Q: What is the target, and how does the starting design sit on it?

A: The target is a peptidase S24/S26A/S26B/S26C domain-containing protein from Chitinophagaceae. All structures and binding outcomes here are predictions from modeled complexes, not measurements.

Target: MESPNQKGLKDLEAVLGKPRSYIDAEDKIPGEQYYWFPNQGNSMNDGTAQSIPAGSLVLGRLLTINSIQDVPLHRPAVFIIDYTGEQFCLLKSACAIKTADNAATGSASPLLCLRSYNPDPGYEDLWVPFRHFNYIFVVERVRLPNGNEFVPVQKEIVR

Starting minibinder: MGKLSEYLAEMERLKKLDKSLENGEVFIRLQKNGDRLRATMVSTDGSFSVTVIDDNFDRFLNRILSFLFEVEEYLEKKRRQ

A model of the two together, with the target as the first chain:
Amino acid sequence: MESPNQKGLKDLEAVLGKPRSYIDAEDKIPGEQYYWFPNQGNSMNDGTAQSIPAGSLVLGRLLTINSIQDVPLHRPAVFIIDYTGEQFCLLKSACAIKTADNAATGSASPLLCLRSYNPDPGYEDLWVPFRHFNYIFVVERVRLPNGNEFVPVQKEIVR
Amino acid sequence: MGKLSEYLAEMERLKKLDKSLENGEVFIRLQKNGDRLRATMVSTDGSFSVTVIDDNFDRFLNRILSFLFEVEEYLEKKRRQ
């Protein structure tokens, strides 16, 4: 019988691919699942002290999410989403929730807004129906390409 | 890894992505020419179309996903009315 942590890890390997896609954290809290994700994009690179540039590693803690209201807002997170069976691993900040309208006239599901720190217009807000989210990891630590580390703070991007 | 290896990996990723994203709601064609990435996307009902051109894969993907979920949300709203 597998422990909850090992079962969760096996499920994530099916989604994330080979084990090299994450690195165990040194300071893991027992019972929690932590993964180091490589960041190869610039969506969270805004030139500030909280920037997460390409080449960084981010330490994500897997969240238990039962509803869209459990999603932490205004801080970096890794989102694993599905579209037609293709998995996407995105580093963003969740910034807004749009609840479902009346079932007779509106959207069937709530939407979560994923916002980039980078102000470049090509990083427009991404509104994703909540049903497409497979996993959400809150980023607790960033390891920069130069080896320095920092802990992200809550940061609301006003646009 | 050299730039040629990275370029070939990107082309292969685009070919995989192109096939995996077609689902009866969107027609999509992804292309790469040198550093230029191009996506031509049309909702299957013809209501939405966009051409995305970018040399940055991260931005390119963001714009593609934005369009895909926009079309999905629109079609869902129509089906529920």
């Amino acid at each position: 019988m597998e422990s909850p942590n090992q079962k969760g890890l096996k499920d994530l390997e099916a989604v994330l691919g080979k084990p090299r896609s994450y690195i165990d954290a040194e300071d893991k809290i027992p019972g929690e699942q932590y993964y180091w994700f490589p960041n190869q994009g610039n969506s969270m690179n805004d030139g500030t002290a909280q920037s997460i540039p390409a080449g960084s590693l981010v330490l994500g803690r897997l969240l238990t999410i039962n509803s869209i209201q459990d999603v932490p807002l205004h801080r970096p997170a890794v989102f694993i989403i599905d579209y037609t069976g293709e998995q996407f691993c995105l580093l963003k900040s969740a910034c807004a929730i749009k609840t479902a309208d009346n079932a007779a006239t509106g959207s069937a599901s709530p939407l979560l807004c994923l916002r980039s720190y980078n102000p470049d217009p090509g990083y427009e807000d991404l509104w994703v129906p909540f049903r497409h989210f497979n996993y959400i990891f809150v980023v607790e630590r960033v390891r920069l390409p130069n080896g320095n580390e920092f802990v992200p703070v809550q940061k609301e991007i006003v646009r | 890894m050299g730039k040629l290896s990275e370029y070939l990996a990107e082309m292969e990723r685009l070919k995989k992505l192109d096939k995996s994203l077609e689902n009866g709601e969107v027609f999509i064609r992804l292309q790469k020419n040198g550093d230029r990435l191009r996506a031509t996307m049309v909702s299957t009902d013809g209501s939405f179309s966009v051409t995305v051109i970018d040399d940055n894969f991260d931005r390119f993907l963001n714009r593609i996903l934005s369009f895909l979920f926009e079309v999905e949300e629109y079609l869902e709203k129509k089906r529920r009315q």

The binder's second helix lies across target strands bearing Tyr83, Phe88, Leu90 and Leu126, reaching Tyr123 at one end and Arg131 toward the other. Its first strand also touches the target. Each mutant is compared with the reference, the best design so far.

Q: What do histidine in place of the binder's Leu65 and tyrosine in place of Glu73 do?

A: They bring a large predicted loss, with no reliable pose. In the reference, Leu65 rests on target Phe88, Leu90 and Leu126, a greasy patch that probably suits polar histidine poorly. Glu73 hydrogen-bonds to target Ser107.

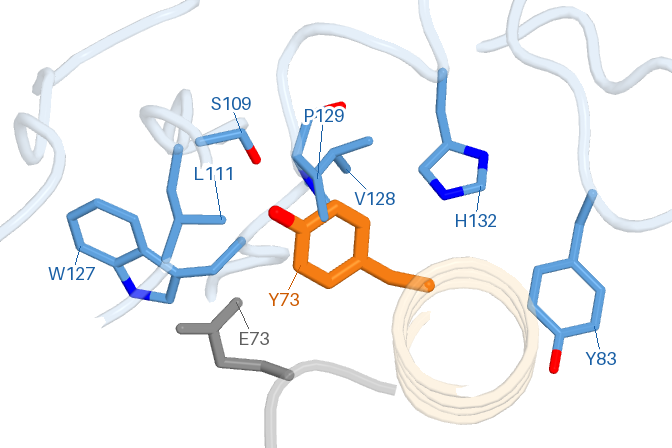
Tyrosine in place of Glu73, overlaid on the reference pose near target Trp127 and Pro129, with the old side chain gray, the new orange and target residues blue. Only one of the repeated predictions is pictured each time, with dashes for its possible hydrogen bonds; only those that persist from model to model count as bonds in the text.

Q: And glutamine in place of Phe69, with methionine in place of Glu73?

A: This is predicted to impair binding severely, and placement becomes uncertain. Phe69 lies against target Ile81, Tyr83, Val128, Pro129 and His132; glutamine likely cannot fill that largely hydrophobic site.

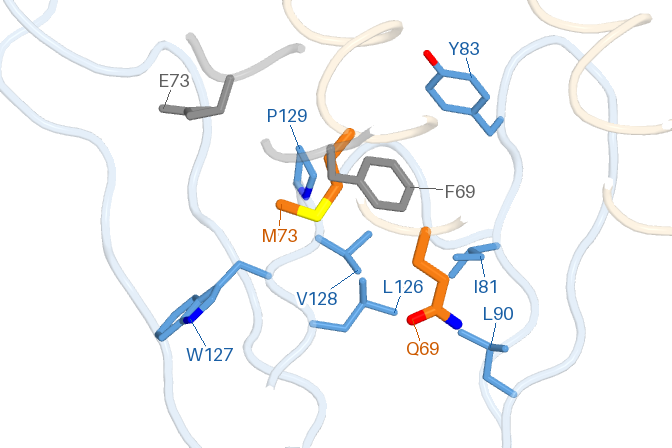
Glutamine in place of Phe69 and methionine in place of Glu73, overlaid on the reference pose near target Ile81 and Val128.

Q: What about proline in place of Ser66 and aspartate in place of Glu72?

A: The pair is expected to hurt badly. The binder shifts: Asp72 keeps the salt bridge to target Arg131 but loses His132, while Pro66 trades a hydrogen bond to target Glu124 for contact with Leu126. Proline may also distort the helix.

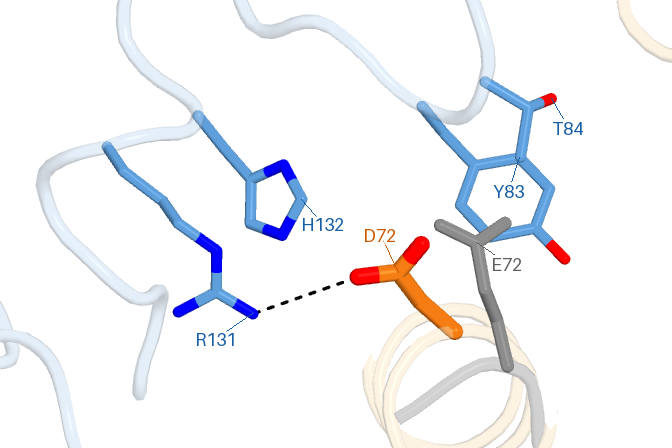
Aspartate in place of Glu72 near target Arg131 and His132, with the reference overlaid on the new pose.

Q: Asparagine in place of Asp58, plus arginine in place of Glu72?

A: The predicted loss is large, and no dependable pose emerges. Asp58 normally hydrogen-bonds to target Tyr123 and the backbone of Asn42 and Ser43. Asparagine may weaken that network, and Arg72 could repel target Arg131.

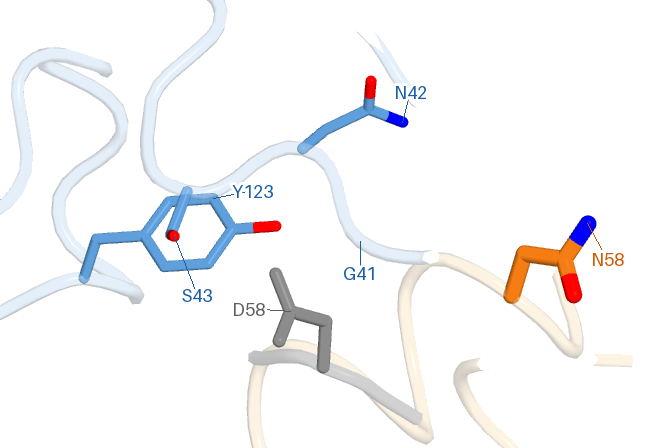
Asparagine in place of Asp58, overlaid on the reference pose near target Asn42, Ser43 and Tyr123.

Q: How do glycine in place of Ser20 and valine in place of Leu21 fare?

A: They are predicted to be harmless, and the reference stays. These strand positions let go of target Tyr83, Thr84, Glu86 and Phe88, but binder Leu4 and Ser5 gain hydrogen bonds to Glu86, perhaps compensating.

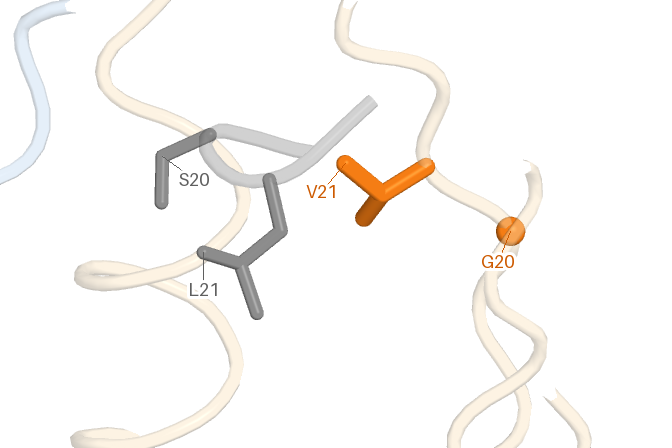
Glycine in place of Ser20 and valine in place of Leu21, with the reference overlaid on the new pose and no target residue nearby.

Q: Tyrosine in place of Arg59, with tryptophan in place of Arg80?

A: These are predicted to diminish binding. Tyr59 hydrogen-bonds to target Asp120 but cannot reproduce arginine's salt bridge, a possible cause. Trp80 touches target Thr105 instead of Ala103 and Ala108.

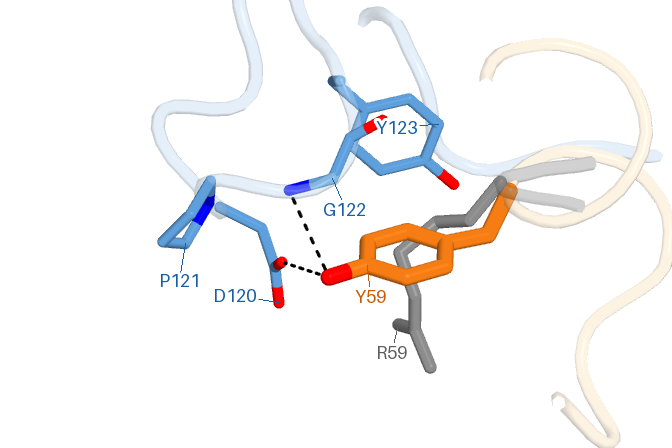
Tyrosine in place of Arg59, near target Asp120 and Tyr123.

Q: What about glutamate in place of Arg59 and proline in place of Glu76?

A: They are predicted to be very harmful, leaving no trustworthy pose. Both reference salt bridges, to target Asp120 and Arg131, become impossible. Glutamate likely repels Asp120, and proline may disrupt the helix.

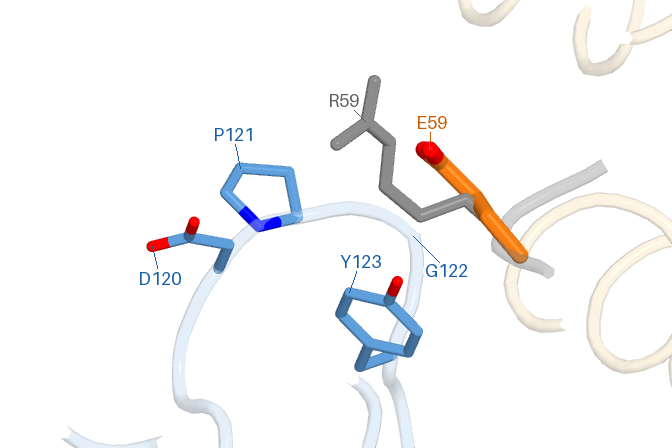
Glutamate in place of Arg59, near target Asp120.

Q: Lysine in place of Leu21, isoleucine in place of Ser66 and histidine in place of Phe69?

A: A large loss is predicted, without a convincing pose. Two hydrophobic side chains touching target Tyr83 turn polar, and isoleucine cannot make serine's hydrogen bond to target Glu124. Any of these could contribute.

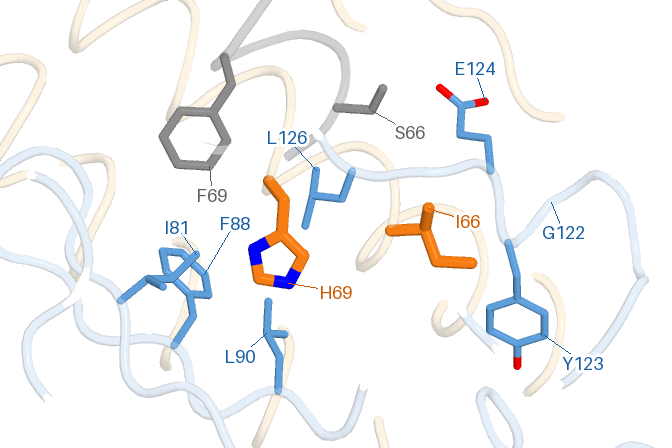
Histidine in place of Phe69 and isoleucine in place of Ser66, overlaid on the reference pose near target Ile81 and Glu124.

Q: And valine in place of Leu21, with tyrosine in place of Arg80?

A: This mutant is predicted to boost binding and becomes the reference. Tyr80 rests on target Ala104 and Thr105, whose small side chains may accommodate a flat ring. Val21 loses contact, while the binder's first helix engages target Glu86 through Leu4 and Ser5, and Phe88 through Leu8. Neither replacement can be credited alone.

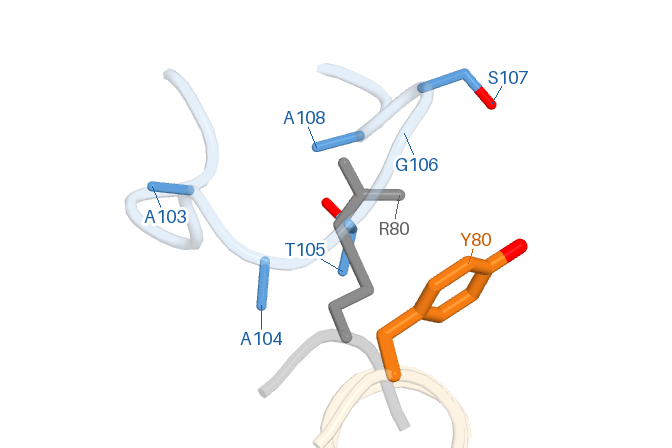
Tyrosine in place of Arg80, near target Ala104 and Thr105.

Q: Arginine in place of Asn23, lysine in place of Leu68 and serine in place of Lys77?

A: Together they are expected to hurt. Arg23, in a loop, swaps a hydrogen bond to target Tyr83 for a salt bridge with Glu86. Lys68 still touches Tyr83, perhaps less comfortably than leucine, and binder Leu8 leaves target Phe88. Position 77 has no lasting contact either way.

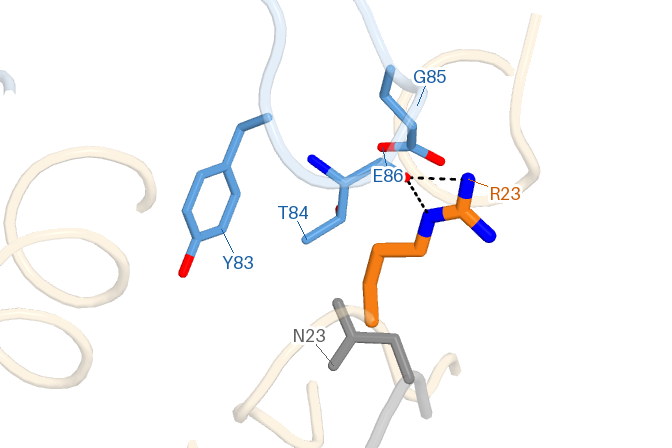
Arginine in place of Asn23, near target Thr84 and Glu86.

Q: Lysine in place of Asp58, with isoleucine in place of Asn62?

A: They are predicted to impair binding greatly. The binder shifts, and Lys58 makes none of aspartate's contacts. Ile62 touches target Leu90 but gives up hydrogen bonds to Lys92 and the Glu124 backbone, suggesting this region needs matched polar partners.

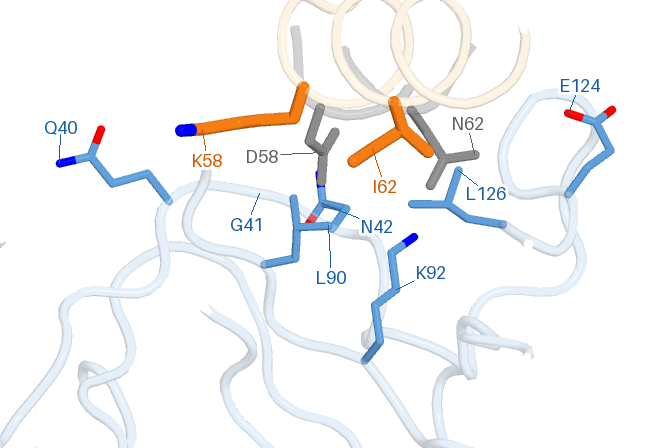
Isoleucine in place of Asn62 and lysine in place of Asp58, near target Asn42, Lys92 and Glu124.

Q: What follows from lysine in place of Leu8 and leucine in place of Arg59?

A: A large predicted loss follows. Leu59 still meets target Gly122 and Tyr123 but cannot pair with Asp120. Lys8 leaves target Phe88, and the first helix's backbone bonds to Glu86 disappear, so two regions seem weakened.

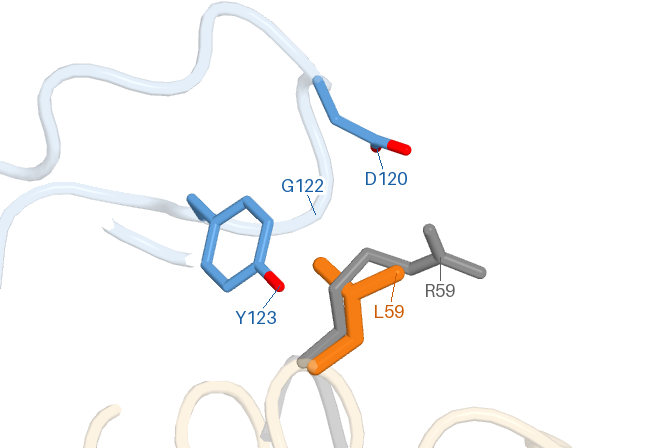
Leucine in place of Arg59, near target Asp120 and Tyr123.

Q: Asparagine in place of Gly2 and isoleucine in place of Leu65?

A: Predicted binding is essentially unchanged, so the reference stands. Ile65 covers the same target Phe88, Leu90 and Leu126, consistent with its similar size and greasiness. Position 2 only grazes the target either way.

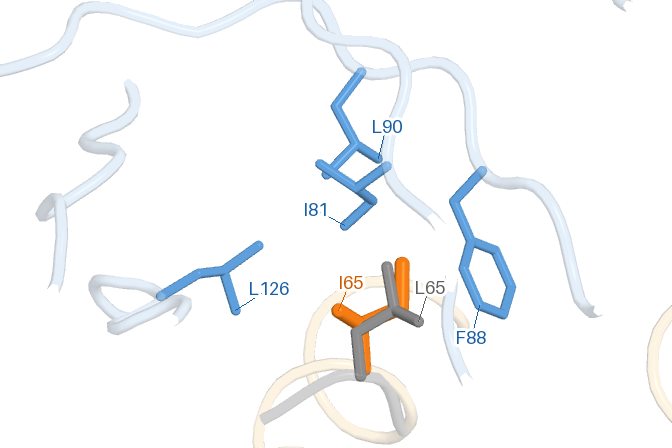
Isoleucine in place of Leu65, near target Phe88, Leu90 and Leu126.

Q: Glutamate in place of Asp58, valine in place of Arg59 and phenylalanine in place of Leu65?

A: The combination is predicted to be harmful. Glu58 preserves aspartate's hydrogen bonds, but Val59 loses the bridge to target Asp120, and bulkier Phe65 exchanges target Leu90 for Ile81. Either change might be responsible.

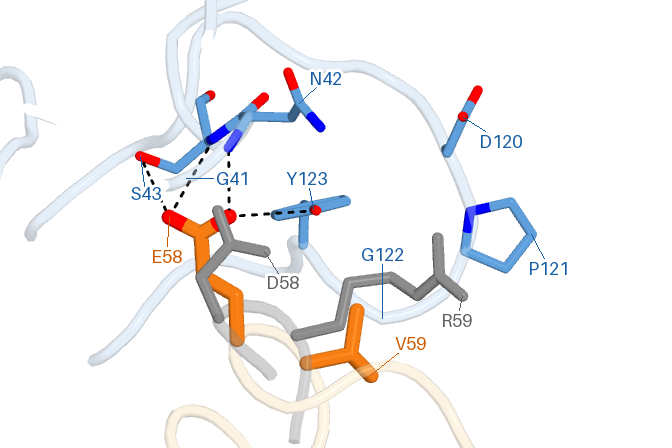
Glutamate in place of Asp58 and valine in place of Arg59, near target Ser43 and Asp120.

Q: How about isoleucine in place of Met1 and arginine in place of Leu65?

A: They are predicted to diminish binding sharply, with the pose unresolved. Met1 has no stable target contact, so the likelier cause is forcing a charge into Leu65's hydrophobic site.

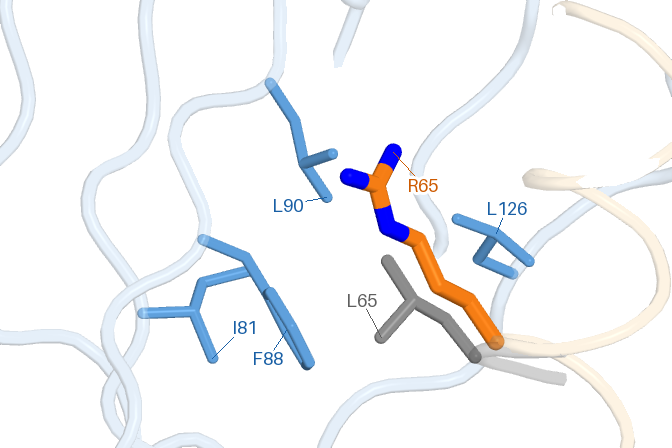
Arginine in place of Leu65, near target Phe88, Leu90 and Leu126.

Q: Leucine in place of Arg59, tryptophan in place of Leu61 and serine in place of Lys77?

A: This mutant shows a large predicted loss. Trp61 adds target Leu90 to leucine's Phe88 contact, but may crowd binder Leu8, which leaves Phe88. Leu59 forfeits the bridge to target Asp120, and Ser77 remains unengaged.

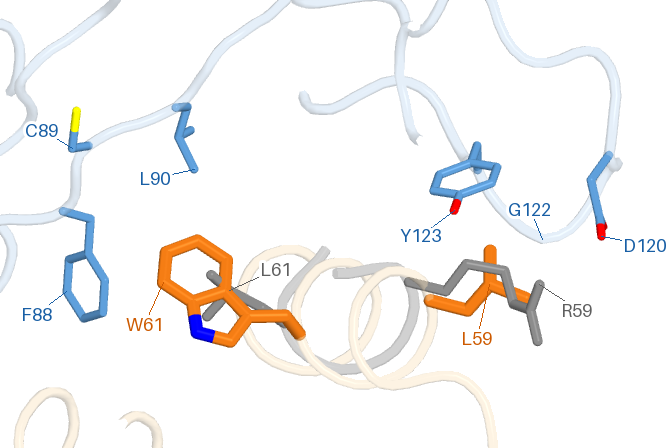
Leucine in place of Arg59 and tryptophan in place of Leu61, near target Asp120 and Phe88.

Q: Lysine in place of Arg59, glutamine in place of Arg63 and aspartate in place of Glu72?

A: These give a predicted gain and are carried into the reference. Lys59 keeps the bridge to target Asp120 and adds a hydrogen bond to Pro121's backbone. Gln63 settles against target Gly122, which arginine only brushed. Asp72 retains target Arg131 and His132, and binder Glu73 takes over Glu76's bridge to Arg131. The individual contributions are unknown, but Asp72's presence suggests proline was the problem in their earlier pairing.

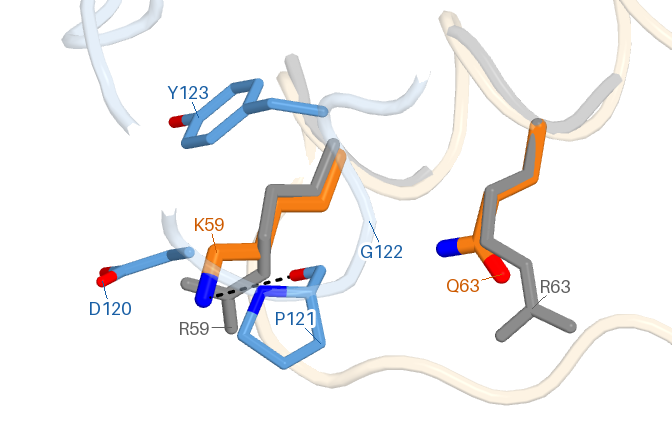
Lysine in place of Arg59 and glutamine in place of Arg63, near target Asp120, Pro121 and Gly122.

Q: Methionine in place of Leu65, with arginine in place of Phe69?

A: The pair is expected to hurt considerably. Met65 keeps target Phe88 and Leu126 but trades Leu90 for Tyr83. Arg69 abandons all of phenylalanine's partners for target Trp127, probably leaving that site unfilled.

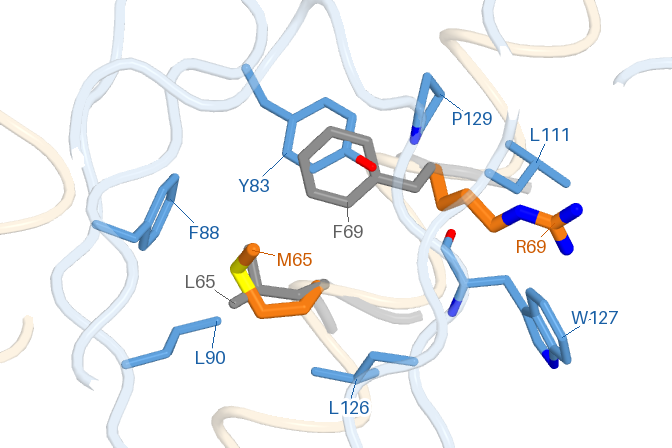
Arginine in place of Phe69 and methionine in place of Leu65, near target Trp127 and Phe88.

Q: Which design comes out best overall?

A: The one carrying Val21, Lys59, Gln63, Asp72 and Tyr80. It is predicted to improve binding over the start, with a confidently modeled interface.

Final minibinder: MGKLSEYLAEMERLKKLDKSVENGEVFIRLQKNGDRLRATMVSTDGSFSVTVIDDNFDKFLNQILSFLFEVDEYLEKKRYQ

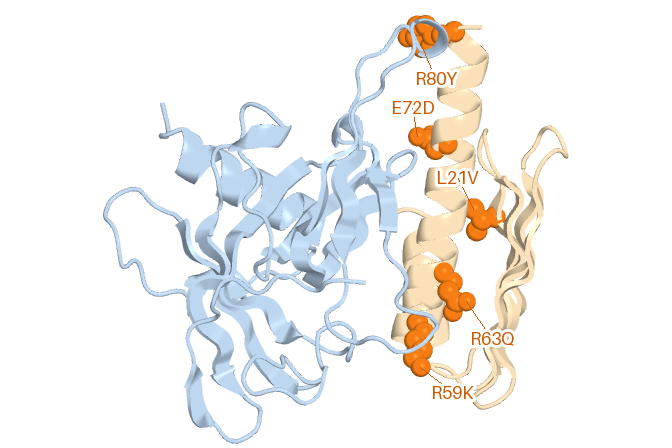
The final complex, with the target pale blue, the binder pale orange and side chains differing from the start as orange spheres.

Q: What does this target want from a binder?

A: The predictions favor a hydrophobic center on an unbroken helix: leucine or isoleucine at binder position 65 against target Phe88, Leu90 and Leu126, and phenylalanine at 69 against Ile81, Tyr83 and Val128. Binder leucines 4, 8, 61 and 68 help cover target Tyr83 and Phe88.

Around that center, they favor aspartate at binder position 58 for the target's Asn42–Ser43 backbone, lysine or arginine at 59 for Asp120, asparagine at 62 for Lys92, and an acid at 72 for Arg131. Tyrosine suits the edge at 80, whereas the strand contacts at 20 and 21 appear dispensable.

Since every mutant combines replacements, these preferences are inferences. The predictions argue against polar or charged residues at 65 and 69, losing the positive charge at 59, reversing the charge at 58 or 72, and proline within the second helix.